# Side-chain swaps in a nanobody against a Roadblock/LAMTOR2 domain protein

The target is a Roadblock/LAMTOR2 domain-containing protein from Chloroflexineae, and the sequence used here may be a single domain of it. The site of interest combines largely hydrophobic strand residues with neighbouring loops, and the binder is a nanobody (VHH) of 123 residues.

Target sequence: MNVTTILNETITSVKGAQFAGIVGTDGLGVAMAYHPATAELDLDIELAELELAELASRATAAAARIGAGFVRDLVIETDVLLMLAIQIMPGYYGVLGVLSEMANLGKARFALQAMVERLRTEL

Starting nanobody: DVQLVESGGGLVQPGGSLRLSCVASGFDFKFYMVGWVRQAPGKGLEWVSDINPFGFTYYADSVKGRFAISRDNAKNTLYLQMNRLKPEDTAVYYCARHSPGLGRPGLEGIEIAGQGTQVTVSS

On the target, the strands contribute Ile22, Gly24, Val30, Ala31, Ile88, Met89 and Tyr92, and a helix adds Val3. The loops supply Thr25, Asp26, Leu28, Gly29, Phe70, Pro90, Gly91 and Leu123. Numbering runs sequentially along each chain and follows no antibody scheme.

All the structures and outcomes here are computed predictions, and none has been tested at the bench. Each round makes one swap in the best nanobody so far, called the reference. The first reference is the starting design, which cannot be placed on the target with confidence.

## Round 1: Glycine in place of Phe56

Benchmarked against the reference, the variant with glycine in place of Phe56 ranks about equally for predicted binding. The swap strips an aromatic ring from CDR2, the second binding loop, and frees the backbone. Neither version has a dependable pose, so we cannot say what the ring touches. Phe56 stays.

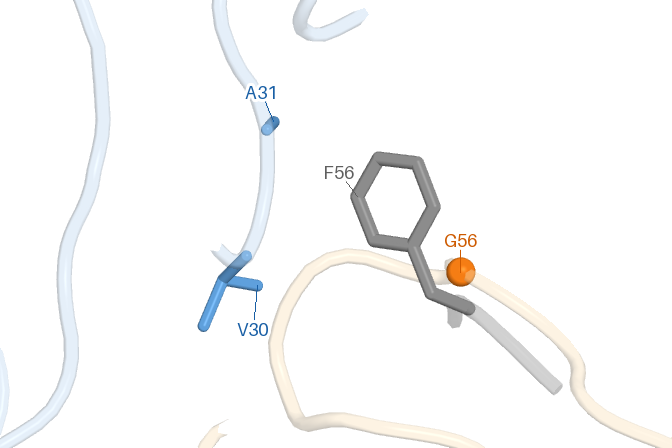
Glycine in place of binder Phe56, with the old residue in gray, the new one in orange, and target Val30 and Ala31 in blue. Each close-up shows one of several predicted models, with close polar atoms joined by dashes; a bond that most other predictions lack is treated as absent in the text.

## Round 2: Valine in place of Pro53

With valine in place of Pro53, the predicted affinity declines. Proline restricts the backbone of CDR2, and valine, though similar in size, lacks that ring constraint. The loop's shape may suffer, but with both poses uncertain this is an inference from chemistry alone. The swap is dropped.

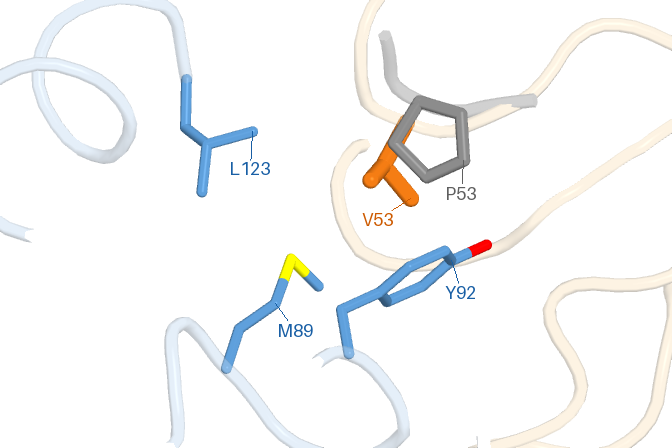
Valine in place of binder Pro53, shown with target Met89, Tyr92 and Leu123.

## Round 3: Arginine in place of Phe31

One would expect the variant with arginine in place of Phe31 to bind about as tightly as the reference. This trades an aromatic side chain in CDR1 for a long, positively charged one, yet the nanobody remains without a well-defined position on the target. The reference is unchanged.

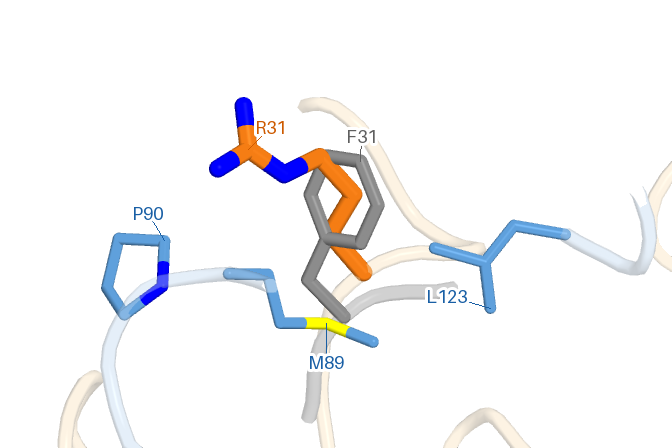
Arginine in place of binder Phe31, shown with target Met89, Pro90 and Leu123.

## Round 4: Tyrosine in place of Pro53

Set against the reference, tyrosine in place of Pro53 ranks lower for predicted binding. There are no trustworthy contacts to read. Still, a large aromatic residue and the much smaller valine both lose ground, which suggests that the cost lies in giving up proline. Pro53 is retained.

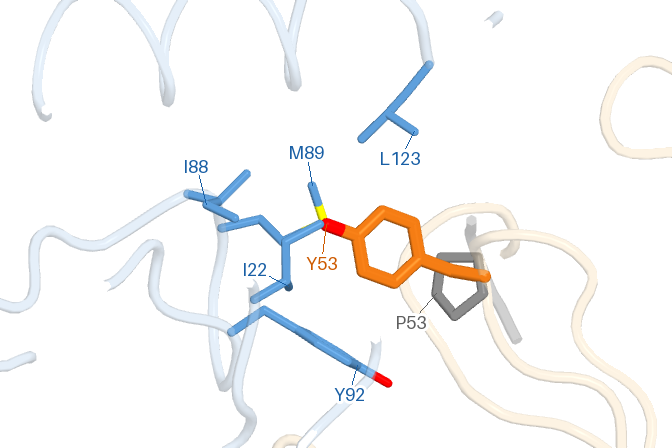
Tyrosine in place of binder Pro53, shown with target Ile22, Ile88, Met89, Tyr92 and Leu123.

## Round 5: Isoleucine in place of Phe31

For isoleucine in place of Phe31, the modelled affinity holds steady. The position stays hydrophobic but loses its ring, and the pose is still unresolved. Taken with the arginine result, this suggests that phenylalanine offers nothing special here. Isoleucine brings no advantage either and is not carried forward.

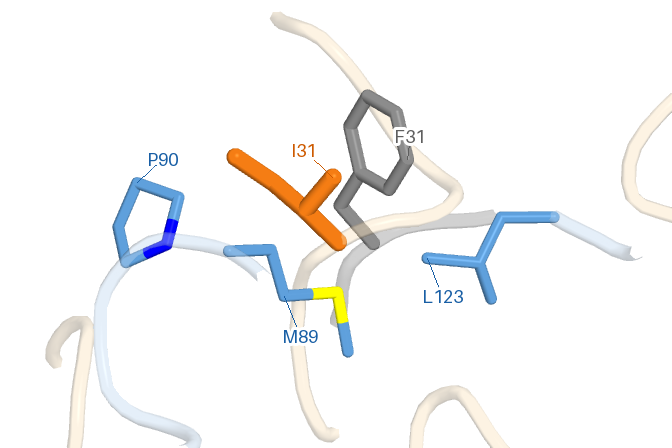
Isoleucine in place of binder Phe31, shown with target Met89, Pro90 and Leu123.

## Round 6: Methionine in place of Phe54

The variant with methionine in place of Phe54 is expected to bind more weakly than the reference. Methionine keeps this CDR2 position greasy but replaces a flat, rigid ring with a flexible chain. Shape may therefore matter, although neither model is firm enough to show why. Phe54 stays.

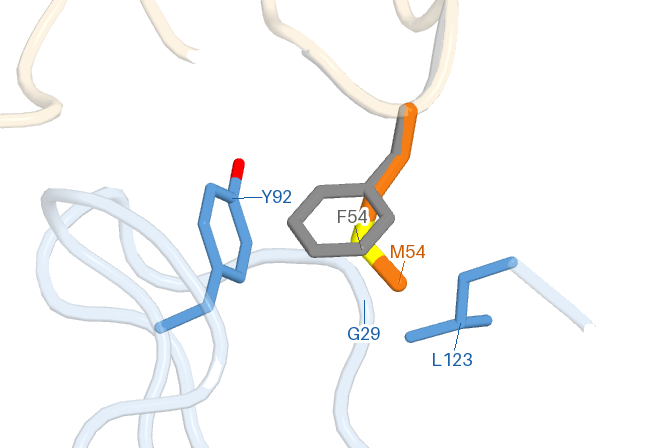
Methionine in place of binder Phe54, with the old binder laid onto the new pose and target Gly29, Tyr92 and Leu123 drawn.

## Round 7: Alanine in place of Phe56

Compared with the reference, alanine in place of Phe56 ranks lower for computed binding and is set aside. Losing the ring cannot be the whole explanation, since glycine is tolerated. Perhaps glycine's backbone freedom compensates in a way alanine cannot, but the uncertain poses leave that open.

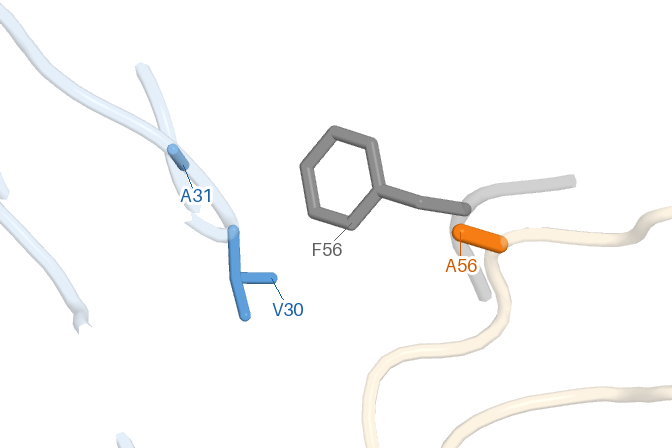
Alanine in place of binder Phe56, shown with target Val30 and Ala31.

## Round 8: Valine in place of Phe54

With valine in place of Phe54, the predicted affinity falls. Valine is short and branches close to the backbone, so it offers less reach and less nonpolar surface than phenylalanine. That is a plausible cost, though no reliable contacts confirm it. The reference keeps its phenylalanine.

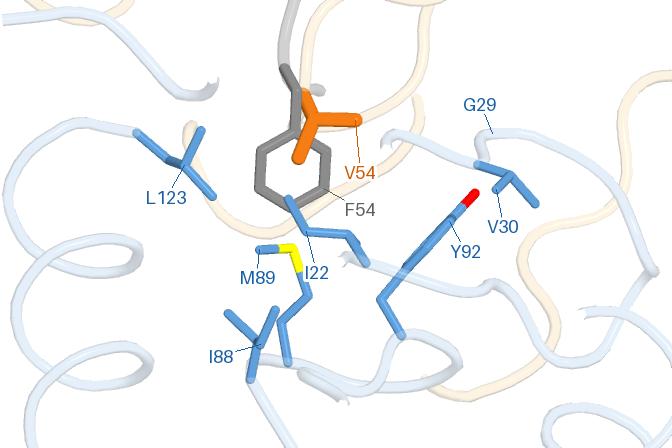
Valine in place of binder Phe54, shown with target Ile22, Gly29, Val30, Ile88, Met89, Tyr92 and Leu123.

## Round 9: Histidine in place of Arg104

One would expect histidine in place of Arg104 to leave binding about as tight as in the reference. This CDR3 side chain becomes shorter and mostly uncharged, and the docking remains ambiguous. A full positive charge here seems to add little in this background. Arg104 remains.

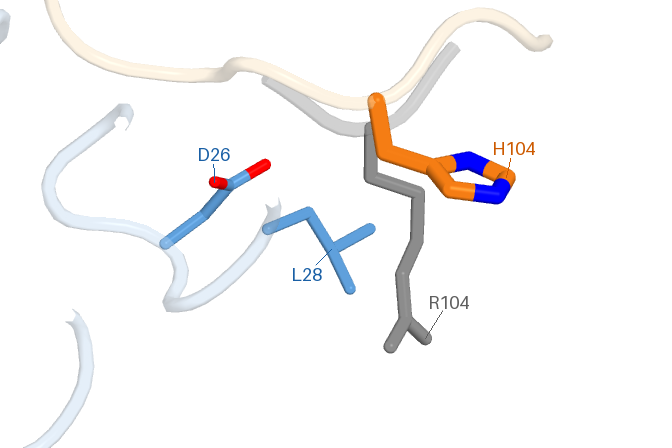
Histidine in place of binder Arg104, shown with target Asp26 and Leu28.

## Round 10: Leucine in place of Phe54

Benchmarked against the reference, leucine in place of Phe54 ranks lower for predicted binding. Again there is no settled pose to inspect. Methionine, valine and leucine all fall short, so hydrophobicity alone appears insufficient, and the ring's size or flatness probably counts. The starting design is still the reference.

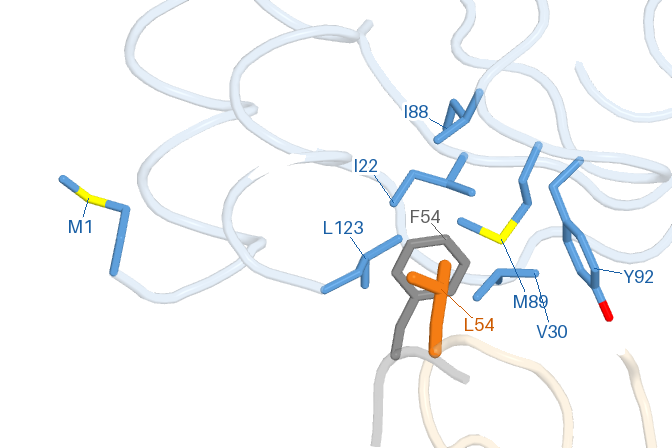
Leucine in place of binder Phe54, shown with target residues including Ile22, Ile88, Met89, Tyr92 and Leu123.

## Round 11: Serine in place of Leu102

For serine in place of Leu102, the predicted affinity improves. The nanobody now takes up a well-defined pose, with the backbone of Ser102 in CDR3 hydrogen-bonded to target Tyr92.

Because the bond comes from the main chain, we cannot simply credit the new hydroxyl. A likelier reading is that a small polar residue lets the loop settle where the bulkier leucine does not. Ser102 is carried forward in the new reference.

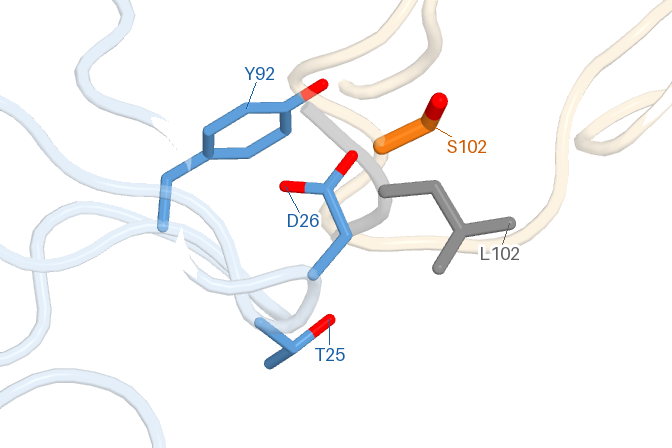
Serine in place of binder Leu102, shown with target Thr25, Asp26 and Tyr92.

## Round 12: Aspartate in place of Phe31

The variant with aspartate in place of Phe31 is expected to bind more tightly than the reference. Phenylalanine lies against target Met89, Pro90 and Leu123, whereas aspartate keeps only the contact with Met89.

The contacts alone do not explain the gain. If this position sits at the rim of the interface, a short, well-solvated acid may suit it better than a ring. Arginine and isoleucine were tried before Ser102 was present, so they are not a clean comparison. Asp31 joins the reference.

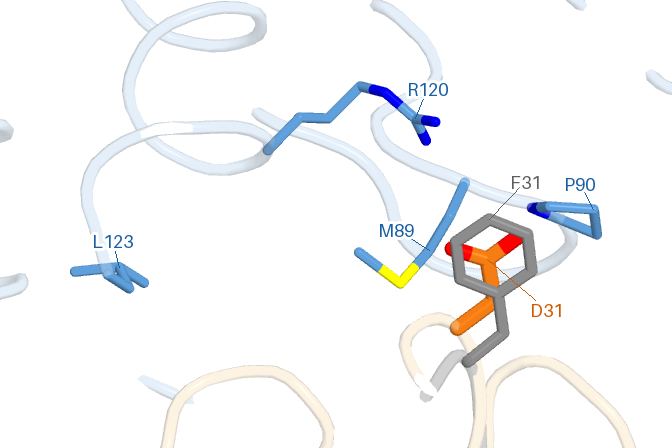
Aspartate in place of binder Phe31, shown with target Met89, Pro90, Arg120 and Leu123.

## Round 13: Valine in place of Pro53, alongside Asp31 and Ser102

Against the current reference, valine in place of Pro53 ranks far lower for predicted binding. The proline ring rests on target Met89 and Tyr92, and with valine the nanobody loses its defined pose. Proline probably does two jobs, supplying a compact nonpolar surface and holding CDR2 in shape. The swap is rejected in this background too.

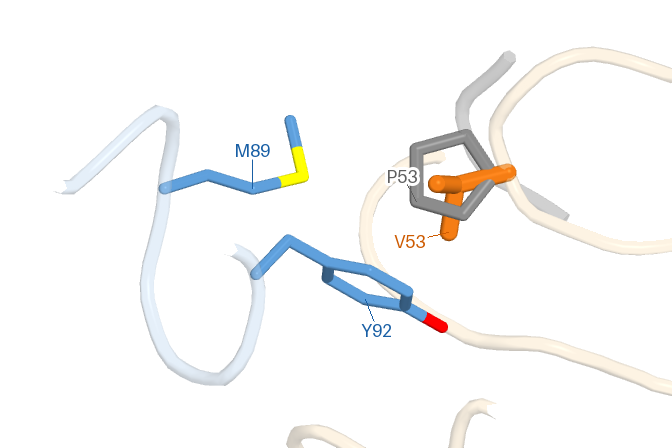
Valine in place of binder Pro53, shown with target Met89 and Tyr92.

## Round 14: Serine in place of Arg104

With serine in place of Arg104, the computed affinity is essentially unchanged. Arginine hydrogen-bonds through its backbone to target Asp26 and leans on target Leu28, while serine only grazes Asp26. Those contacts apparently contribute little on balance, a reminder that a visible interaction need not be an important one. The reference keeps Arg104.

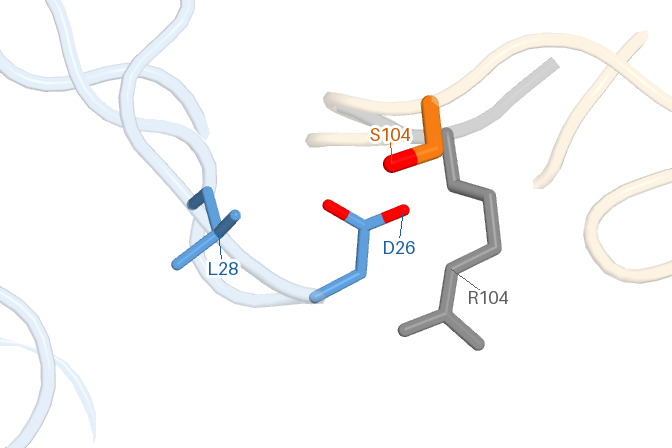
Serine in place of binder Arg104, shown with target Asp26 and Leu28.

## Round 15: Tyrosine in place of Phe54

One would expect the variant with tyrosine in place of Phe54 to bind far more weakly than the reference. Phenylalanine nestles among target Ile22, Ile88, Met89, Tyr92 and Leu123, whereas the tyrosine variant cannot be placed reliably.

The only addition is a hydroxyl at the tip of the ring. In such a hydrophobic pocket it may lack room, or have to shed water without finding a partner. Together with the aliphatic swaps, this points to a close fit for phenylalanine, which stays.

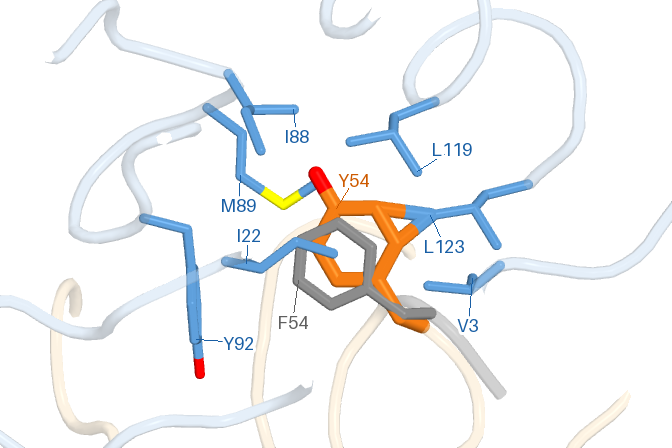
Tyrosine in place of binder Phe54, shown with target Val3, Ile22, Ile88, Met89, Tyr92, Leu119 and Leu123.

## Round 16: Leucine in place of Pro53

Relative to the reference, leucine in place of Pro53 ranks far lower for modelled binding. Proline's packing against target Met89 and Tyr92 gives way to an uncertain pose. Leucine has ample nonpolar surface, so, as with valine and tyrosine, the missing ingredient is probably proline's compact shape or backbone restraint. Pro53 is kept.

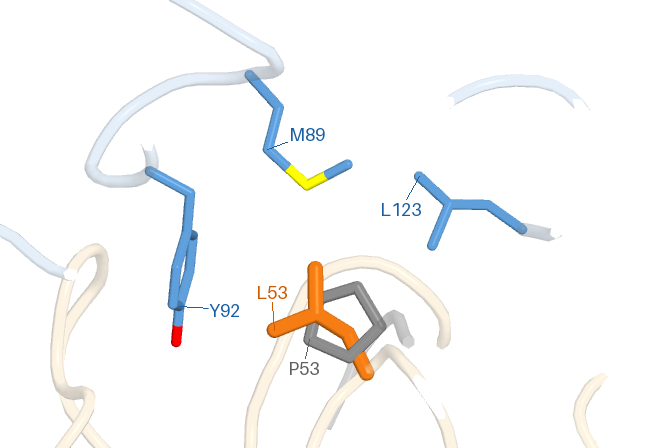
Leucine in place of binder Pro53, shown with target Met89, Tyr92 and Leu123.

## Round 17: Threonine in place of Gly103

For threonine in place of Gly103, the predicted affinity rises. Glycine offers only a backbone hydrogen bond to target Asp26. Threonine preserves it, adds a side-chain hydrogen bond to the same aspartate, and fits against target Gly24, Asp26, Leu28 and Val30. Its chemistry suits this mixed patch, with a hydroxyl for the carboxylate and a methyl group for the nonpolar neighbours.

Elsewhere in CDR3, binder Pro100 now meets target Phe70, and binder Arg104 forms a salt bridge with target Asp26. The benefit may thus come partly from better seating of the whole loop. Thr103 enters the reference.

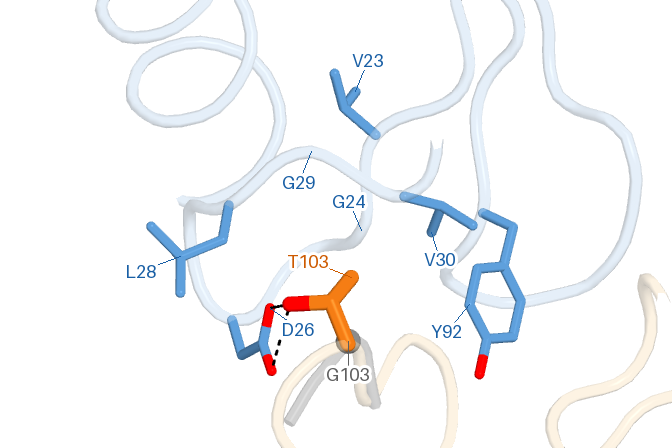
Threonine in place of binder Gly103, shown with target residues including Gly24, Asp26, Leu28 and Val30.

## Round 18: Proline in place of Asp31

The variant with proline in place of Asp31 is expected to bind far more weakly than the reference. Both residues touch target Met89, so the local contact does not explain the drop. Binder Lys30 gains a hydrogen bond to the backbone of target Arg120, but binder Pro100 leaves target Phe70, and the salt bridge from binder Arg104 to target Asp26 is lost.

Proline may reshape CDR1 enough to shift the nanobody and disturb CDR3, and losing the negative charge could also contribute. Asp31 stays.

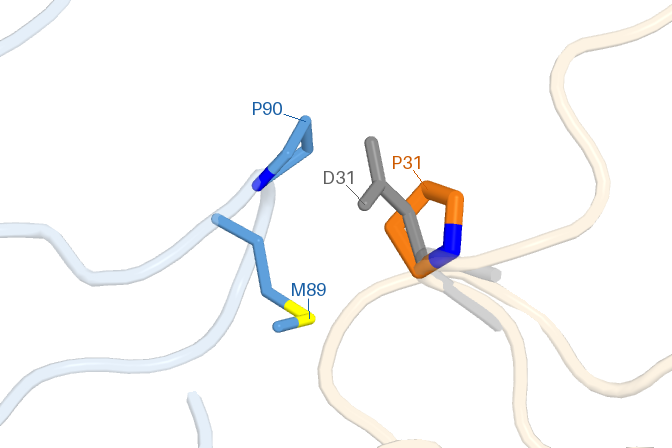
Proline in place of binder Asp31, shown with target Met89 and Pro90.

## The resulting nanobody

The best design overall is the reference from round 17, with aspartate in place of Phe31, serine in place of Leu102 and threonine in place of Gly103. It ranks far above the start for predicted binding, and its interface is modelled with confidence.

Final sequence: DVQLVESGGGLVQPGGSLRLSCVASGFDFKDYMVGWVRQAPGKGLEWVSDINPFGFTYYADSVKGRFAISRDNAKNTLYLQMNRLKPEDTAVYYCARHSPGSTRPGLEGIEIAGQGTQVTVSS

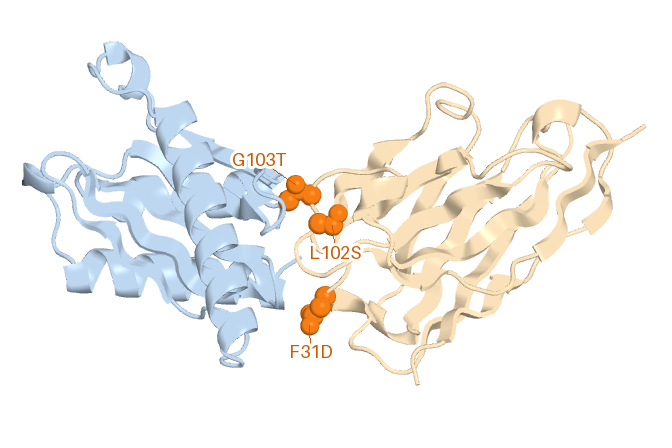
The whole final complex, with the target in pale blue, the binder in pale orange, and the changed side chains Asp31, Ser102 and Thr103 as orange spheres.

## What this target wants from a binder

The predictions favor a hydrophobic anchor in CDR2. Binder Phe54 occupies the pocket formed by target Ile22, Ile88, Met89, Tyr92 and Leu123, with binder Pro53 beside it on Met89 and Tyr92. Every replacement tried at either position lowers predicted binding. Binder Phe56 covers target Val3, Val30 and Ala31, though its requirements are less clear, since the starting design tolerates glycine there but not alanine.

In CDR3, the predictions favor small residues that bring hydrogen-bonding groups close to the target. The backbone of binder Gly101 bonds to that of target Thr25, and the backbone of binder Ser102 reaches target Tyr92. Binder Thr103 combines packing with hydrogen bonds to target Asp26. On either side, binder Pro100 contacts target Phe70 and binder Arg104 pairs with Asp26. Position 104 accepts histidine or serine, although neither was tried with Thr103 and the salt bridge present. In CDR1, aspartate is preferred at position 31, next to target Met89.

The changes to avoid in the binder, on these predictions, are giving up Pro53, putting a non-aromatic side chain or a ring hydroxyl at 54, returning to a bulky leucine at 102, and introducing proline at 31.